How can an antibody grip a surface where oily side chains, which favor burial, lie among polar ones, which give up water only at a cost? That is the problem posed by this largely helical site on an antibiotic biosynthesis monooxygenase from Eubacteriales. The structures and binding effects described here are model predictions, and experiments might show something different.

Target: MKAITFGILESKDGSEEALIKLIHEHMDAVKQQPGLKEGYVARAKGSPNKFLVASVWENEEAQQAAMVKLSGEPGAARNFLEMMQVLKGQPDFGNYLVESISKTPSE

Starting antibody Fv: VH: EVQLVESGGGLVQPGGSLRLSCAASGFTYGYFEVHWVRQAPGKGLEWVASIDVFFGNTYYADSVKGRFTISADTSKNTAYLQMNSLRAEDTAVYYCARIWYYFGGISGDGYWGQGTLVTVSS VL: DIQMTQSPSSLSASVGDRVTITCRASQSISYYVAWYQQKPGKAPKLLIYSTSYLQSGVPSRFSGSRSGTDFTLTISSLQPEDFATYYCQQDNRNLLTFGQGTKVEIK

Folding the sequences together gives this model.
Amino acid sequence: MKAITFGILESKDGSEEALIKLIHEHMDAVKQQPGLKEGYVARAKGSPNKFLVASVWENEEAQQAAMVKLSGEPGAARNFLEMMQVLKGQPDFGNYLVESISKTPSE
Amino acid sequence: EVQLVESGGGLVQPGGSLRLSCAASGFTYGYFEVHWVRQAPGKGLEWVASIDVFFGNTYYADSVKGRFTISADTSKNTAYLQMNSLRAEDTAVYYCARIWYYFGGISGDGYWGQGTLVTVSS
Amino acid sequence: DIQMTQSPSSLSASVGDRVTITCRASQSISYYVAWYQQKPGKAPKLLIYSTSYLQSGVPSRFSGSRSGTDFTLTISSLQPEDFATYYCQQDNRNLLTFGQGTKVEIK
């Protein structure tokens, strides 16, 4: 069963560039983890300092193993700390199990 | 290497005040929530208060709301619990706990100090 | 808000026994149940986080599981050092909720 880590992050005014850089550093570490299927970084339409970040994992075990491993690495932990310092407020992170997948049929 | 040290406990009369400190050292990564949890003699664990040290949001158990104030000084890596209007039922060992949350998950870093005893008695 | 009802409140067991402790949430919970061990005169020690993940250094005889709103700590073969009080804990948006505790005693 696939799993998703999801977050909405909003920077302090004037920290938008710092935040997106830190998000990309995070995703650079995430993409090295076993079982990552896809990662997304998106900017909110009409809000230049608000970002959506998502990672899709092969299964819950891969998602949890990646988060446990990264949280123990000094570089990844420092990156997370730096993110928190540039955010406007407490972020809303979530970890989800995929209930269903809807795909466009092949032509 | 990670250490949390509580201090400031002692004997105090009902209606008195104490200020507890929770000093942290050895942390190499992550910011966190700091929680005060108390345990009366022979009783279970009771959550008292929490602070998000980055954003300053504070939360209190109903039993202490209006009497206790949690705060943090990030430059000293220390959290505080100001306890006013103390009552006999506040007698307990007070623990501070640091819980590390990495992208919405507990990362296995749940550290507790050894506790400081607060006795409220005539 | 959420209450965690832990059962049994105490039990007697022998070395080698399989021990099961249950914690029931009063409603569906979003993220985490943790299990702690506490010995007399000592601070609580984290055993299990995210329902089923062992903390570093915790023996593999400890395991955690979930069925609906029921969370279970299992000790597959009780050892002399496992006689202690066990607590479940839920983090409800920066609030901690503890079960009442289960004292595991020598039979």
């Amino acid at each position: 069963m696939k799993a998703i880590t999801f977050g909405i992050l909003e920077s302090k005014d004037g920290s938008e560039e710092a935040l997106i850089k830190l998000i990309h550093e995070h995703m650079d570490a995430v993409k090295q983890q076993p079982g990552l299927k896809e990662g997304y970084v998106a900017r909110a339409k009409g809000s230049p300092n608000k970002f959506l970040v998502a990672s899709v994992w092969e299964n819950e075990e891969a998602q949890q193993a990646a988060m446990v491993k990264l949280s123990g690495e000094p570089g990844a932990a420092r990156n997370f700390l730096e993110m928190m310092q540039v955010l406007k407020g407490q972020p809303d992170f979530g970890n989800y199990l995929v209930e269903s997948i809807s795909k466009t049929p092949s032509e | 290497e990670v250490q949390l040290v509580e201090s400031g406990g002692g004997l105090v009369q009902p209606g008195g005040s104490l200020r507890l400190s929770c000093a942290a050292s050895g942390f190499t990564y992550g910011y966190f929530e700091v929680h005060w949890v108390r345990q009366a003699p022979g009783k279970g664990l009771e959550w008292v208060a929490s602070i998000d040290v980055f954003f300053g949001n504070t939360y209190y158990a109903d039993s202490v709301k209006g009497r206790f104030t949690i705060s943090a000084d990030t430059s000293k890596n220390t959290a505080y619990l100001q306890m006013n209007s103390l009552r006999a039922e506040d007698t307990a060992v007070y623990y501070c706990a640091r819980i590390w949350y990495y992208f919405g998950g507990i990362s296995g870093d749940g550290y507790w100090g050894q506790g400081t005893l607060v006795t409220v008695s005539s | 808000d959420i209450q965690m009802t832990q059962s049994p409140s105490s039990l007697s067991a022998s070395v080698g026994d399989r021990v099961t402790i249950t914690c029931r949430a009063s409603q569906s919970i979003s993220y985490y149940v943790a299990w702690y061990q506490q010995k007399p005169g000592k601070a609580p020690k984290l055993l299990i986080y995210s329902t089923s993940y062992l903390q570093s250094g915790v023996p593999s005889r400890f395991s955690g599981s979930r069925s609906g709103t029921d969370f279970t700590l299992t000790i597959s073969s009780l050892q002399p050092e496992d006689f202690a009080t066990y607590y479940c804990q839920q983090d409800n948006r920066n609030l901690l909720t503890f079960g009442q505790g289960t004292k595991v005693e020598i039979k």

The prefixes H: and L: mark the antibody's heavy and light chains, and unprefixed residues belong to the target. Numbering is sequential along each chain. Each round mutates the template, the best design so far, and is judged against it. Mutations come in pairs, so neither can take sole credit or blame.

We begin with threonine in place of H:Asn57 (CDR-H2) and phenylalanine in place of H:Trp100 (CDR-H3). In this variant, the predicted bond with the target is stronger. Position 57 grazes Gln90 before and after, while the smaller ring gives up tryptophan's contacts with Ser71, Ala77 and Phe80. H:Asp52 gains a hydrogen bond to Gln90, though the contacts hardly explain the improvement. This variant becomes the template.

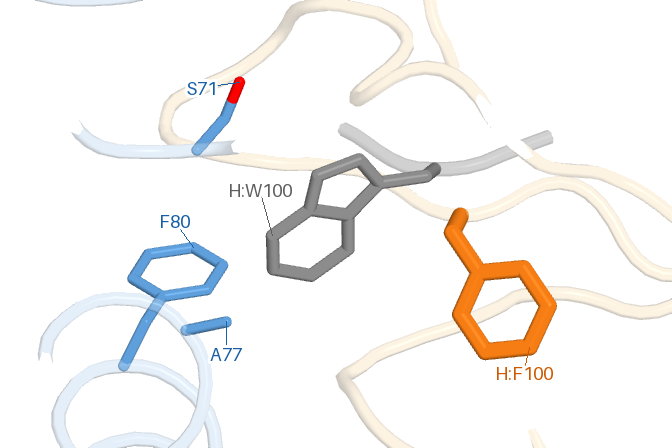
Phenylalanine in place of H:Trp100 near Ser71, Ala77 and Phe80, with the old side chain gray, the new one orange and target residues blue. These views use one predicted model apiece and draw its polar contacts as dashes; the text goes by what most predictions agree on, which may be fewer bonds.

If the binder takes glycine in place of H:Tyr101 (CDR-H3) and arginine in place of L:Ser52 (CDR-L2), the complex is expected to form far less readily. The original residues only brush Phe80 and Gln64, respectively, yet the variant has no reliable binding geometry. Glycine may loosen the loop, or arginine may crowd the edge. The template stays.

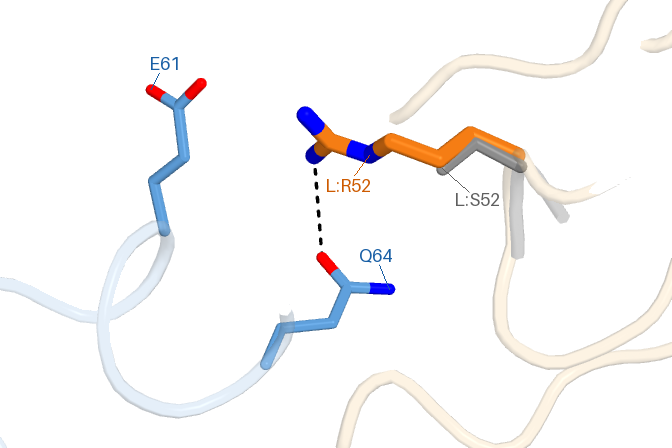
Arginine in place of L:Ser52, with Glu61 and Gln64.

Arginine in place of H:Phe103 (CDR-H3), with glutamine in place of L:Arg93 (CDR-L3), is predicted to be strongly affinity-reducing. The phenyl ring nestles among His26, Phe80, Met83 and Phe93, and L:Arg93 rests against Gln90. The variant cannot be placed with confidence, plausibly because this mostly nonpolar pocket suits a ring and resists a charge. Both mutations are dropped.

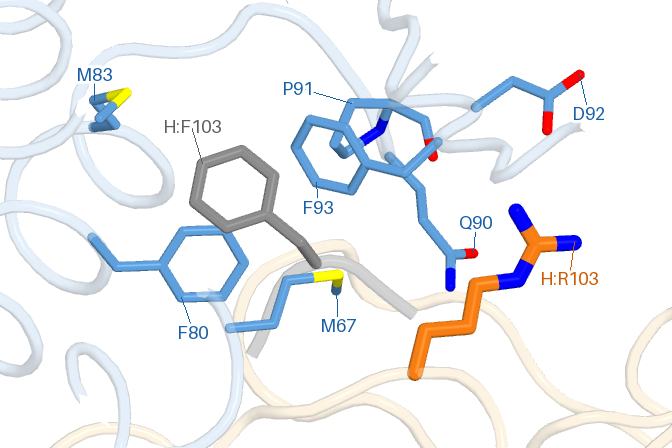
Arginine in place of H:Phe103, overlaid on the earlier pose, with Met67, Phe80, Met83 and Phe93.

With leucine in place of H:Tyr29 (CDR-H1) and asparagine in place of L:Tyr32 (CDR-L1), the binder may well bind less avidly, the model suggests. Neither residue at position 29 makes lasting contact, and asparagine loses tyrosine's light touch on Met67 and Asn95. The binder shifts, and H:Tyr31 leaves Phe80 and Met84, so the cost may be indirect. We keep the template.

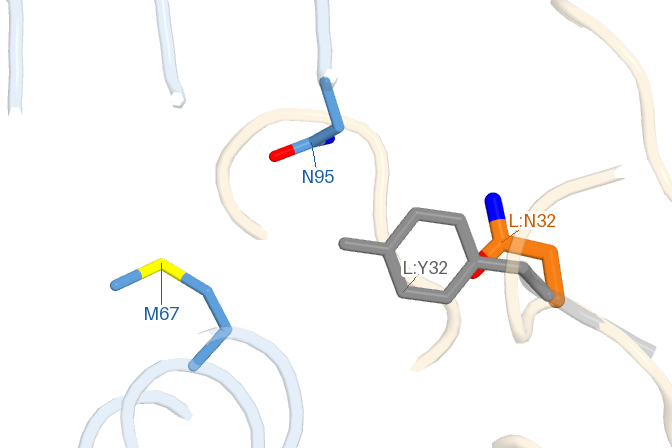
Asparagine in place of L:Tyr32, with Met67 and Asn95.

Due to threonine in place of H:Ser107 (CDR-H3) and phenylalanine in place of L:Tyr31 (CDR-L1), the modelled interaction is reinforced. Threonine skims Ser71 as serine does. Without its hydroxyl, the light-chain ring keeps Glu60 but trades Asn95 and Leu97 for Gln63 and Gln64, perhaps lying more comfortably along their methylene groups. H:Tyr29 also reaches Leu81. Both mutations enter the template.

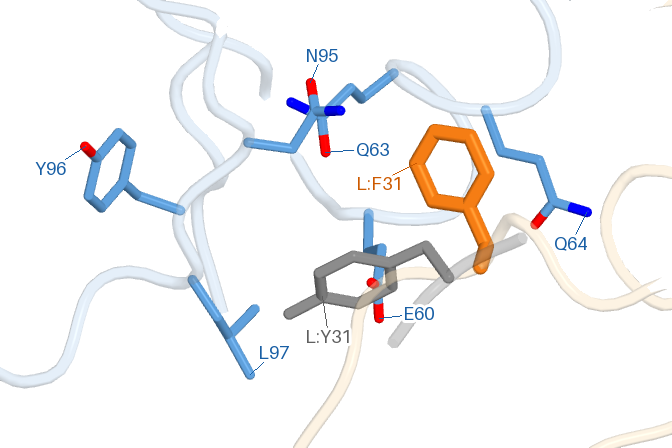
Phenylalanine in place of L:Tyr31, with Glu60, Gln63, Gln64, Asn95 and Leu97.

In the variant with aspartate in place of H:Phe55 (CDR-H2) and serine in place of L:Phe31, the computed bond is far weaker. The heavy-chain ring covers Met84, Leu87, Gly89, Gln90 and Pro91, while the light-chain ring lies along Glu60, Gln63 and Gln64. Small polar groups probably cannot replace that buried surface, and no convincing pose emerges. The template stands.

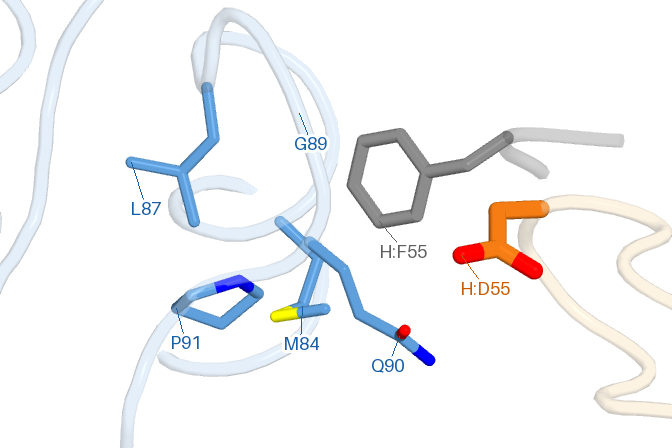
Aspartate in place of H:Phe55, with Met84, Leu87, Gly89, Gln90 and Pro91.

Given tyrosine in place of H:Asp52 (CDR-H2) and valine in place of H:Gly104 (CDR-H3), the complex is predicted to form much less readily. Tyrosine presses on Gln90 without aspartate's hydrogen bond, and the bond from H:Glu33 to Gln90 also disappears. Valine meets Met67, whereas glycine grazes Phe93. Added bulk may disturb the polar pairing or strain the loop. Neither mutation is kept.

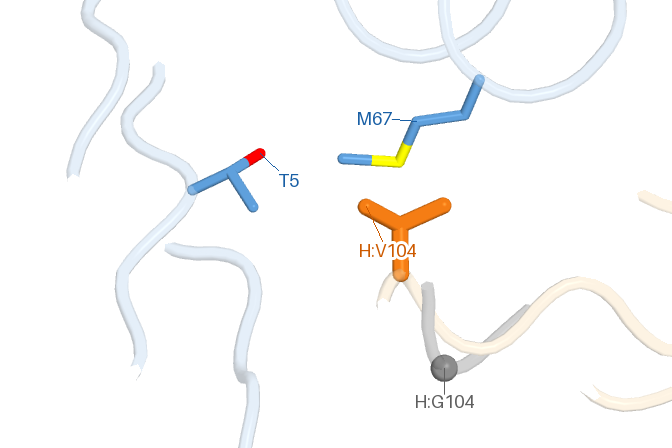
Valine in place of H:Gly104, with the old binder overlaid on the new pose, near Thr5 and Met67.

Isoleucine in place of both H:Thr57 and H:Tyr102 (CDR-H3) is computed to be sharply affinity-reducing. H:Ile57 leans more fully on Gln90 but offers no hydroxyl, and H:Glu33 loses its bond there. H:Ile102 keeps Ser71 and Phe80 and exchanges Leu70 for Ala76. A branched chain may fill this space less well than a flat ring. The template is unchanged.

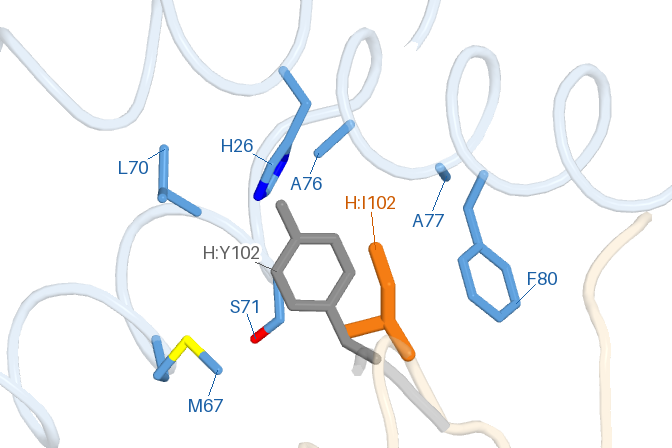
Isoleucine in place of H:Tyr102, with Leu70, Ser71, Ala76 and Phe80.

With leucine in place of H:Phe54 (CDR-H2) and lysine in place of H:Tyr101, the binder is expected to bind more avidly. Leucine sits against Met84 and Gln85 rather than Leu81, which H:Tyr31 now covers. Lysine only brushes Phe80 and Gln90. H:Thr57 replaces H:Glu33 and H:Asp52 as hydrogen-bond partner to Gln90, and L:Ser28 bonds to Glu60 as L:Phe31 leaves it. The benefit may come from this repacking, and the variant becomes the template.

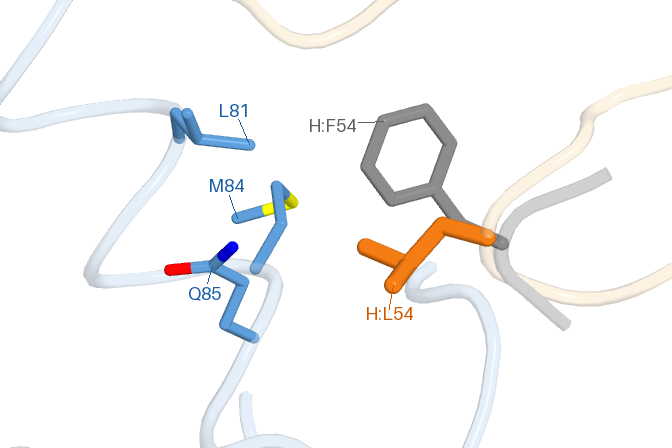
Leucine in place of H:Phe54, with Leu81, Met84 and Gln85.

Due to aspartate in place of H:Tyr31 (CDR-H1) and asparagine in place of L:Asp91 (CDR-L3), the predicted interaction is severely undermined. Tyrosine spans Phe80, Leu81 and Met84, but aspartate retains only Phe80, and the pose moves. Position 91 stays clear of the target. A carboxylate is probably a poor cover for this oily patch. The template stays.

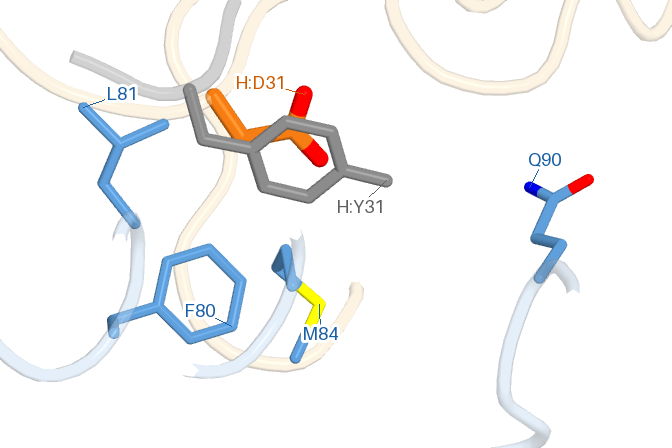
Aspartate in place of H:Tyr31, with Phe80, Leu81, Met84 and Gln90.

When aspartate in place of H:Tyr31 is paired with asparagine in place of H:Asp52, the modelled bond is weaker. Asparagine settles closer against Gln90, but H:Asp31 merely skims Phe80 and Met84. The binder shifts, and new backbone hydrogen bonds to Asn95 and Gln64 apparently cannot repay the lost packing. We retain the template.

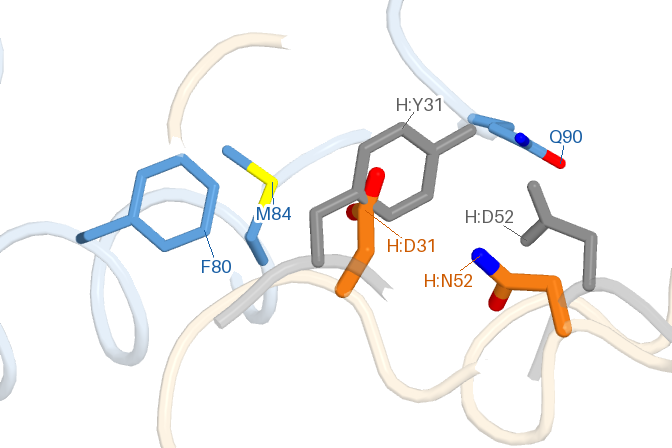
Aspartate in place of H:Tyr31 and asparagine in place of H:Asp52, with the old binder overlaid on the new pose, near Phe80, Met84 and Gln90.

If the binder receives leucine in place of H:Lys101 and phenylalanine in place of L:Tyr32, the complex is expected to form far less readily. Leucine still grazes Phe80 but loses Gln90. In this template L:Tyr32 lies on Val68 and Ser71, whereas phenylalanine meets Met67 and Asn95 in a shifted pose. The hydroxyl may help position the ring. Neither mutation advances.

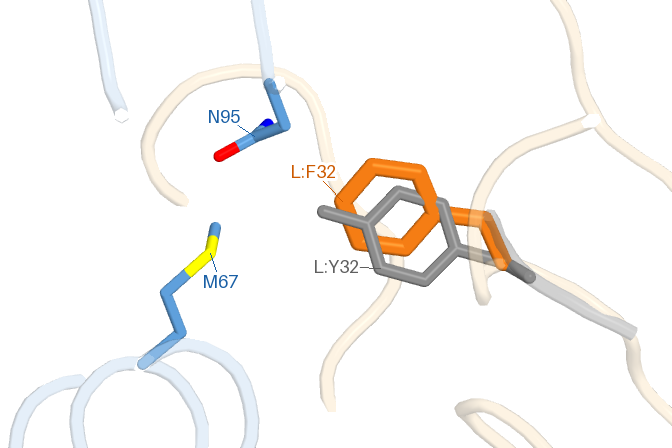
Phenylalanine in place of L:Tyr32, with the old binder overlaid on the new pose, near Met67 and Asn95.

Threonine in place of L:Phe31, with valine in place of L:Thr51 (CDR-L2), is predicted to be affinity-reducing. The ring now spans Gln63, Gln64, Met67 and Asn95, while threonine only just reaches Glu60. Valine loses a faint contact with Val68, and the binder moves. As with serine earlier, a small residue at position 31 seems to cover too little. The template remains.

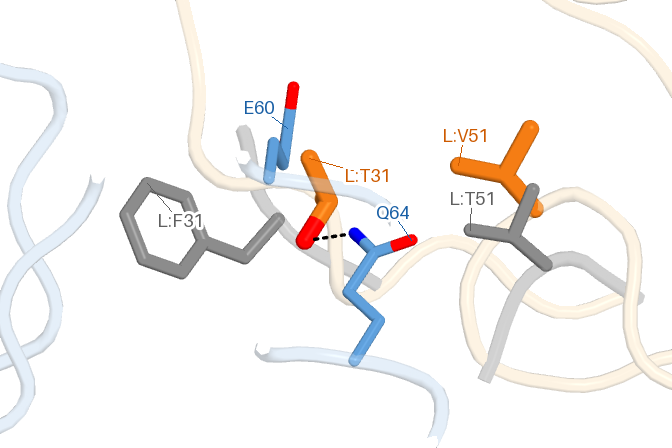
Threonine in place of L:Phe31 and valine in place of L:Thr51, with the old binder overlaid on the new pose, near Glu60 and Gln64.

With arginine in place of L:Tyr32 and isoleucine in place of L:Tyr53 (CDR-L2), the binder may well bind far less avidly, according to the model. Arginine abandons Val68 and Ser71. L:Tyr53 lies over Val68, Lys69 and Gly72 and hydrogen-bonds to the Lys69 backbone, but isoleucine keeps only Val68. Tyrosine's combination of flat face and polar tip probably suits this stretch. Both mutations are discarded.

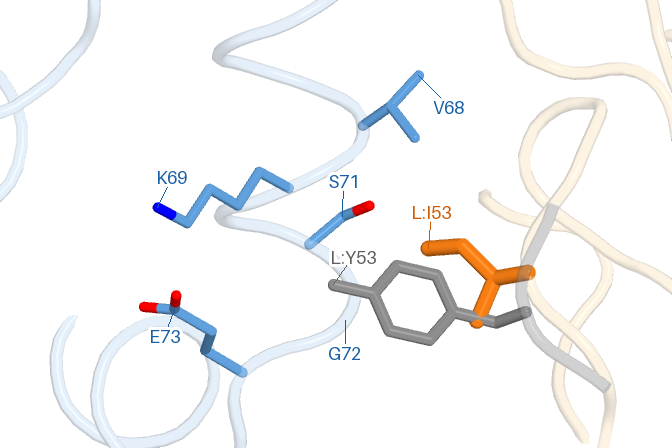
Isoleucine in place of L:Tyr53, with Val68, Lys69, Ser71, Gly72 and Glu73.

Due to aspartate in place of H:Tyr31 and glutamine in place of L:Tyr32, the computed interaction is greatly undermined. Neither newcomer holds the target, and the pose shifts. Losing a ring from each chain, one on Phe80, Leu81 and Met84 and the other on Val68 and Ser71, likely removes support from both sides. The template is retained.

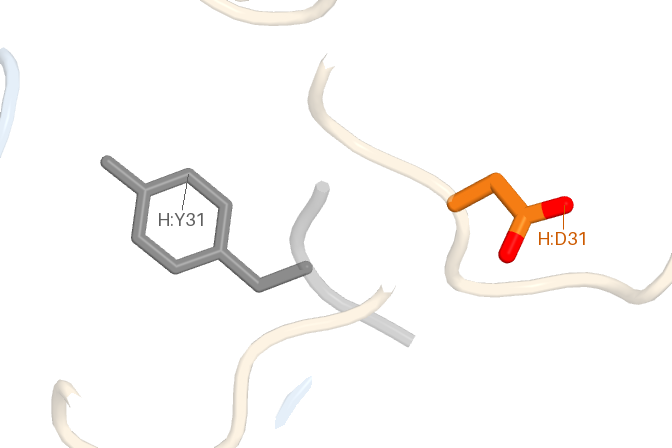
Aspartate in place of H:Tyr31, with the old binder overlaid on the new pose and no target residue close enough to draw.

In the variant with aspartate in place of H:Tyr102 and alanine in place of L:Ser28 (CDR-L1), the predicted bond is much weaker. Tyrosine fills the space among Leu70, Ser71, Ala76, Ala77 and Phe80, where a short, charged group presumably fits badly. Alanine cannot supply serine's hydrogen bond to Glu60. No dependable pose is found, and the template stays.

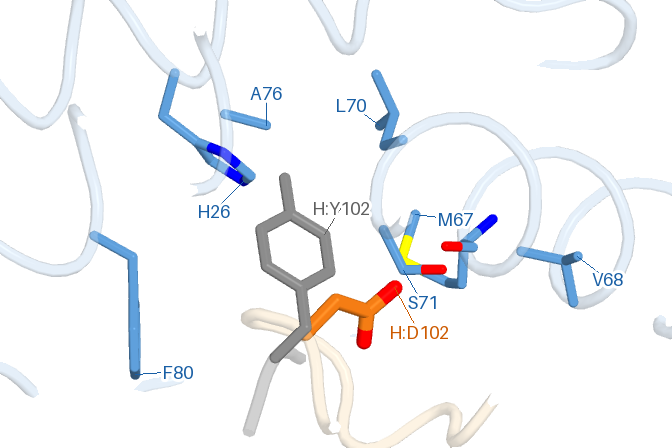
Aspartate in place of H:Tyr102, with Leu70, Ser71, Ala76 and Phe80.

Given arginine in place of H:Tyr102 and leucine in place of H:Phe103, the modelled complex forms far less readily. Arginine bonds to the Ser71 backbone and keeps Ala77 and Phe80, but misses Leu70 and Ala76. Leucine keeps Phe80 and Phe93 and adds Pro91, but loses His26 and Met67. The binder shifts, suggesting that aromatic shape matters here. The template stands.

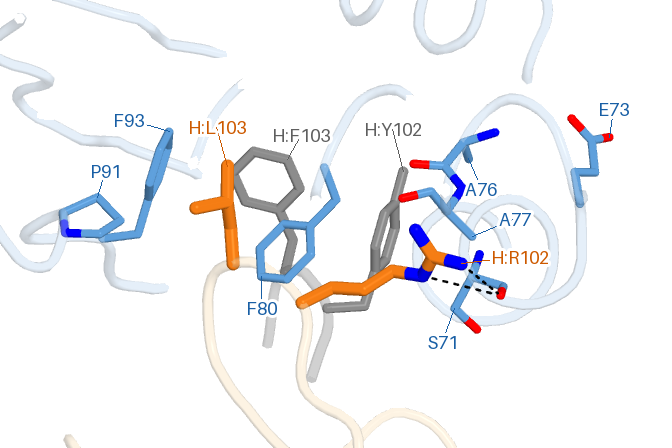
Arginine in place of H:Tyr102 and leucine in place of H:Phe103, with Ser71, Ala76, Ala77, Phe80, Pro91 and Phe93.

Glycine in place of L:Ser30 (CDR-L1), with arginine in place of L:Asn94 (CDR-L3), is expected to be affinity-reducing. Glycine loses a slight touch on Gln64, and position 94 engages the target in neither form. Nearby, L:Ser28 loses its bond to Glu60, perhaps through loop loosening, but the contacts explain little. Neither mutation is kept.

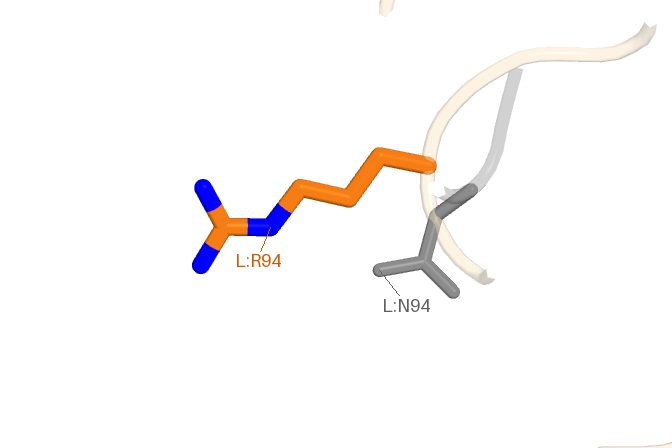
Arginine in place of L:Asn94, with the old binder overlaid on the new pose and no target residue close enough to draw.

The best design overall carries H:Leu54, H:Thr57, H:Phe100, H:Lys101, H:Thr107 and L:Phe31. It is predicted to bind far better than the starting antibody, with a confidently modelled interface.

Final design: VH: EVQLVESGGGLVQPGGSLRLSCAASGFTYGYFEVHWVRQAPGKGLEWVASIDVLFGTTYYADSVKGRFTISADTSKNTAYLQMNSLRAEDTAVYYCARIFKYFGGITGDGYWGQGTLVTVSS VL: DIQMTQSPSSLSASVGDRVTITCRASQSISFYVAWYQQKPGKAPKLLIYSTSYLQSGVPSRFSGSRSGTDFTLTISSLQPEDFATYYCQQDNRNLLTFGQGTKVEIK

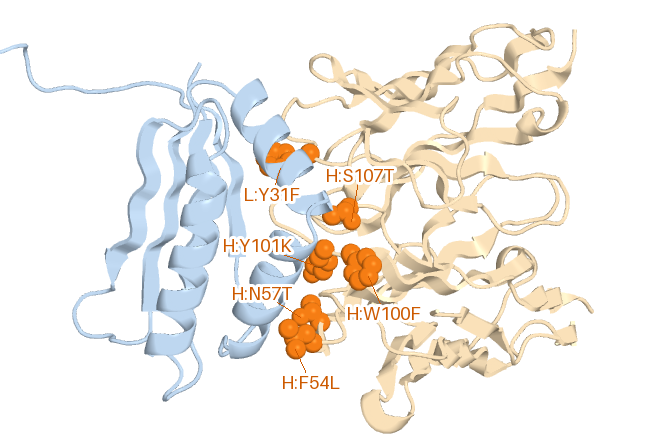
The final complex, with the target pale blue, the binder pale orange and side chains that differ from the start as orange spheres.

For this target, the predictions favor aromatic coverage of the nonpolar surface. H:Tyr102 and H:Phe103 share Phe80, the first reaching Leu70 and Ala76 and the second His26, Met67 and Phe93. H:Tyr31 covers Phe80, Leu81 and Met84, and H:Phe55 extends from Met84 to Pro91, with aliphatic H:Leu54 alongside. The light chain contributes phenylalanine at L:31, against Gln63, Gln64 and Met67, and tyrosines at L:32 and L:53, around Val68.

Around these rings, the favored design places hydrogen-bonding side chains: H:Thr57 to Gln90, L:Ser28 to Glu60, L:Ser50 to Ser71 and framework L:Arg66 to Gln64. The predictions argue against putting charged, small or aliphatic residues in place of the well-packed rings, and against added bulk at H:52 together with H:104. Larger is not always better, since the improved variants also shrink H:54 and H:100. Because every mutation has a partner, these preferences remain inferences.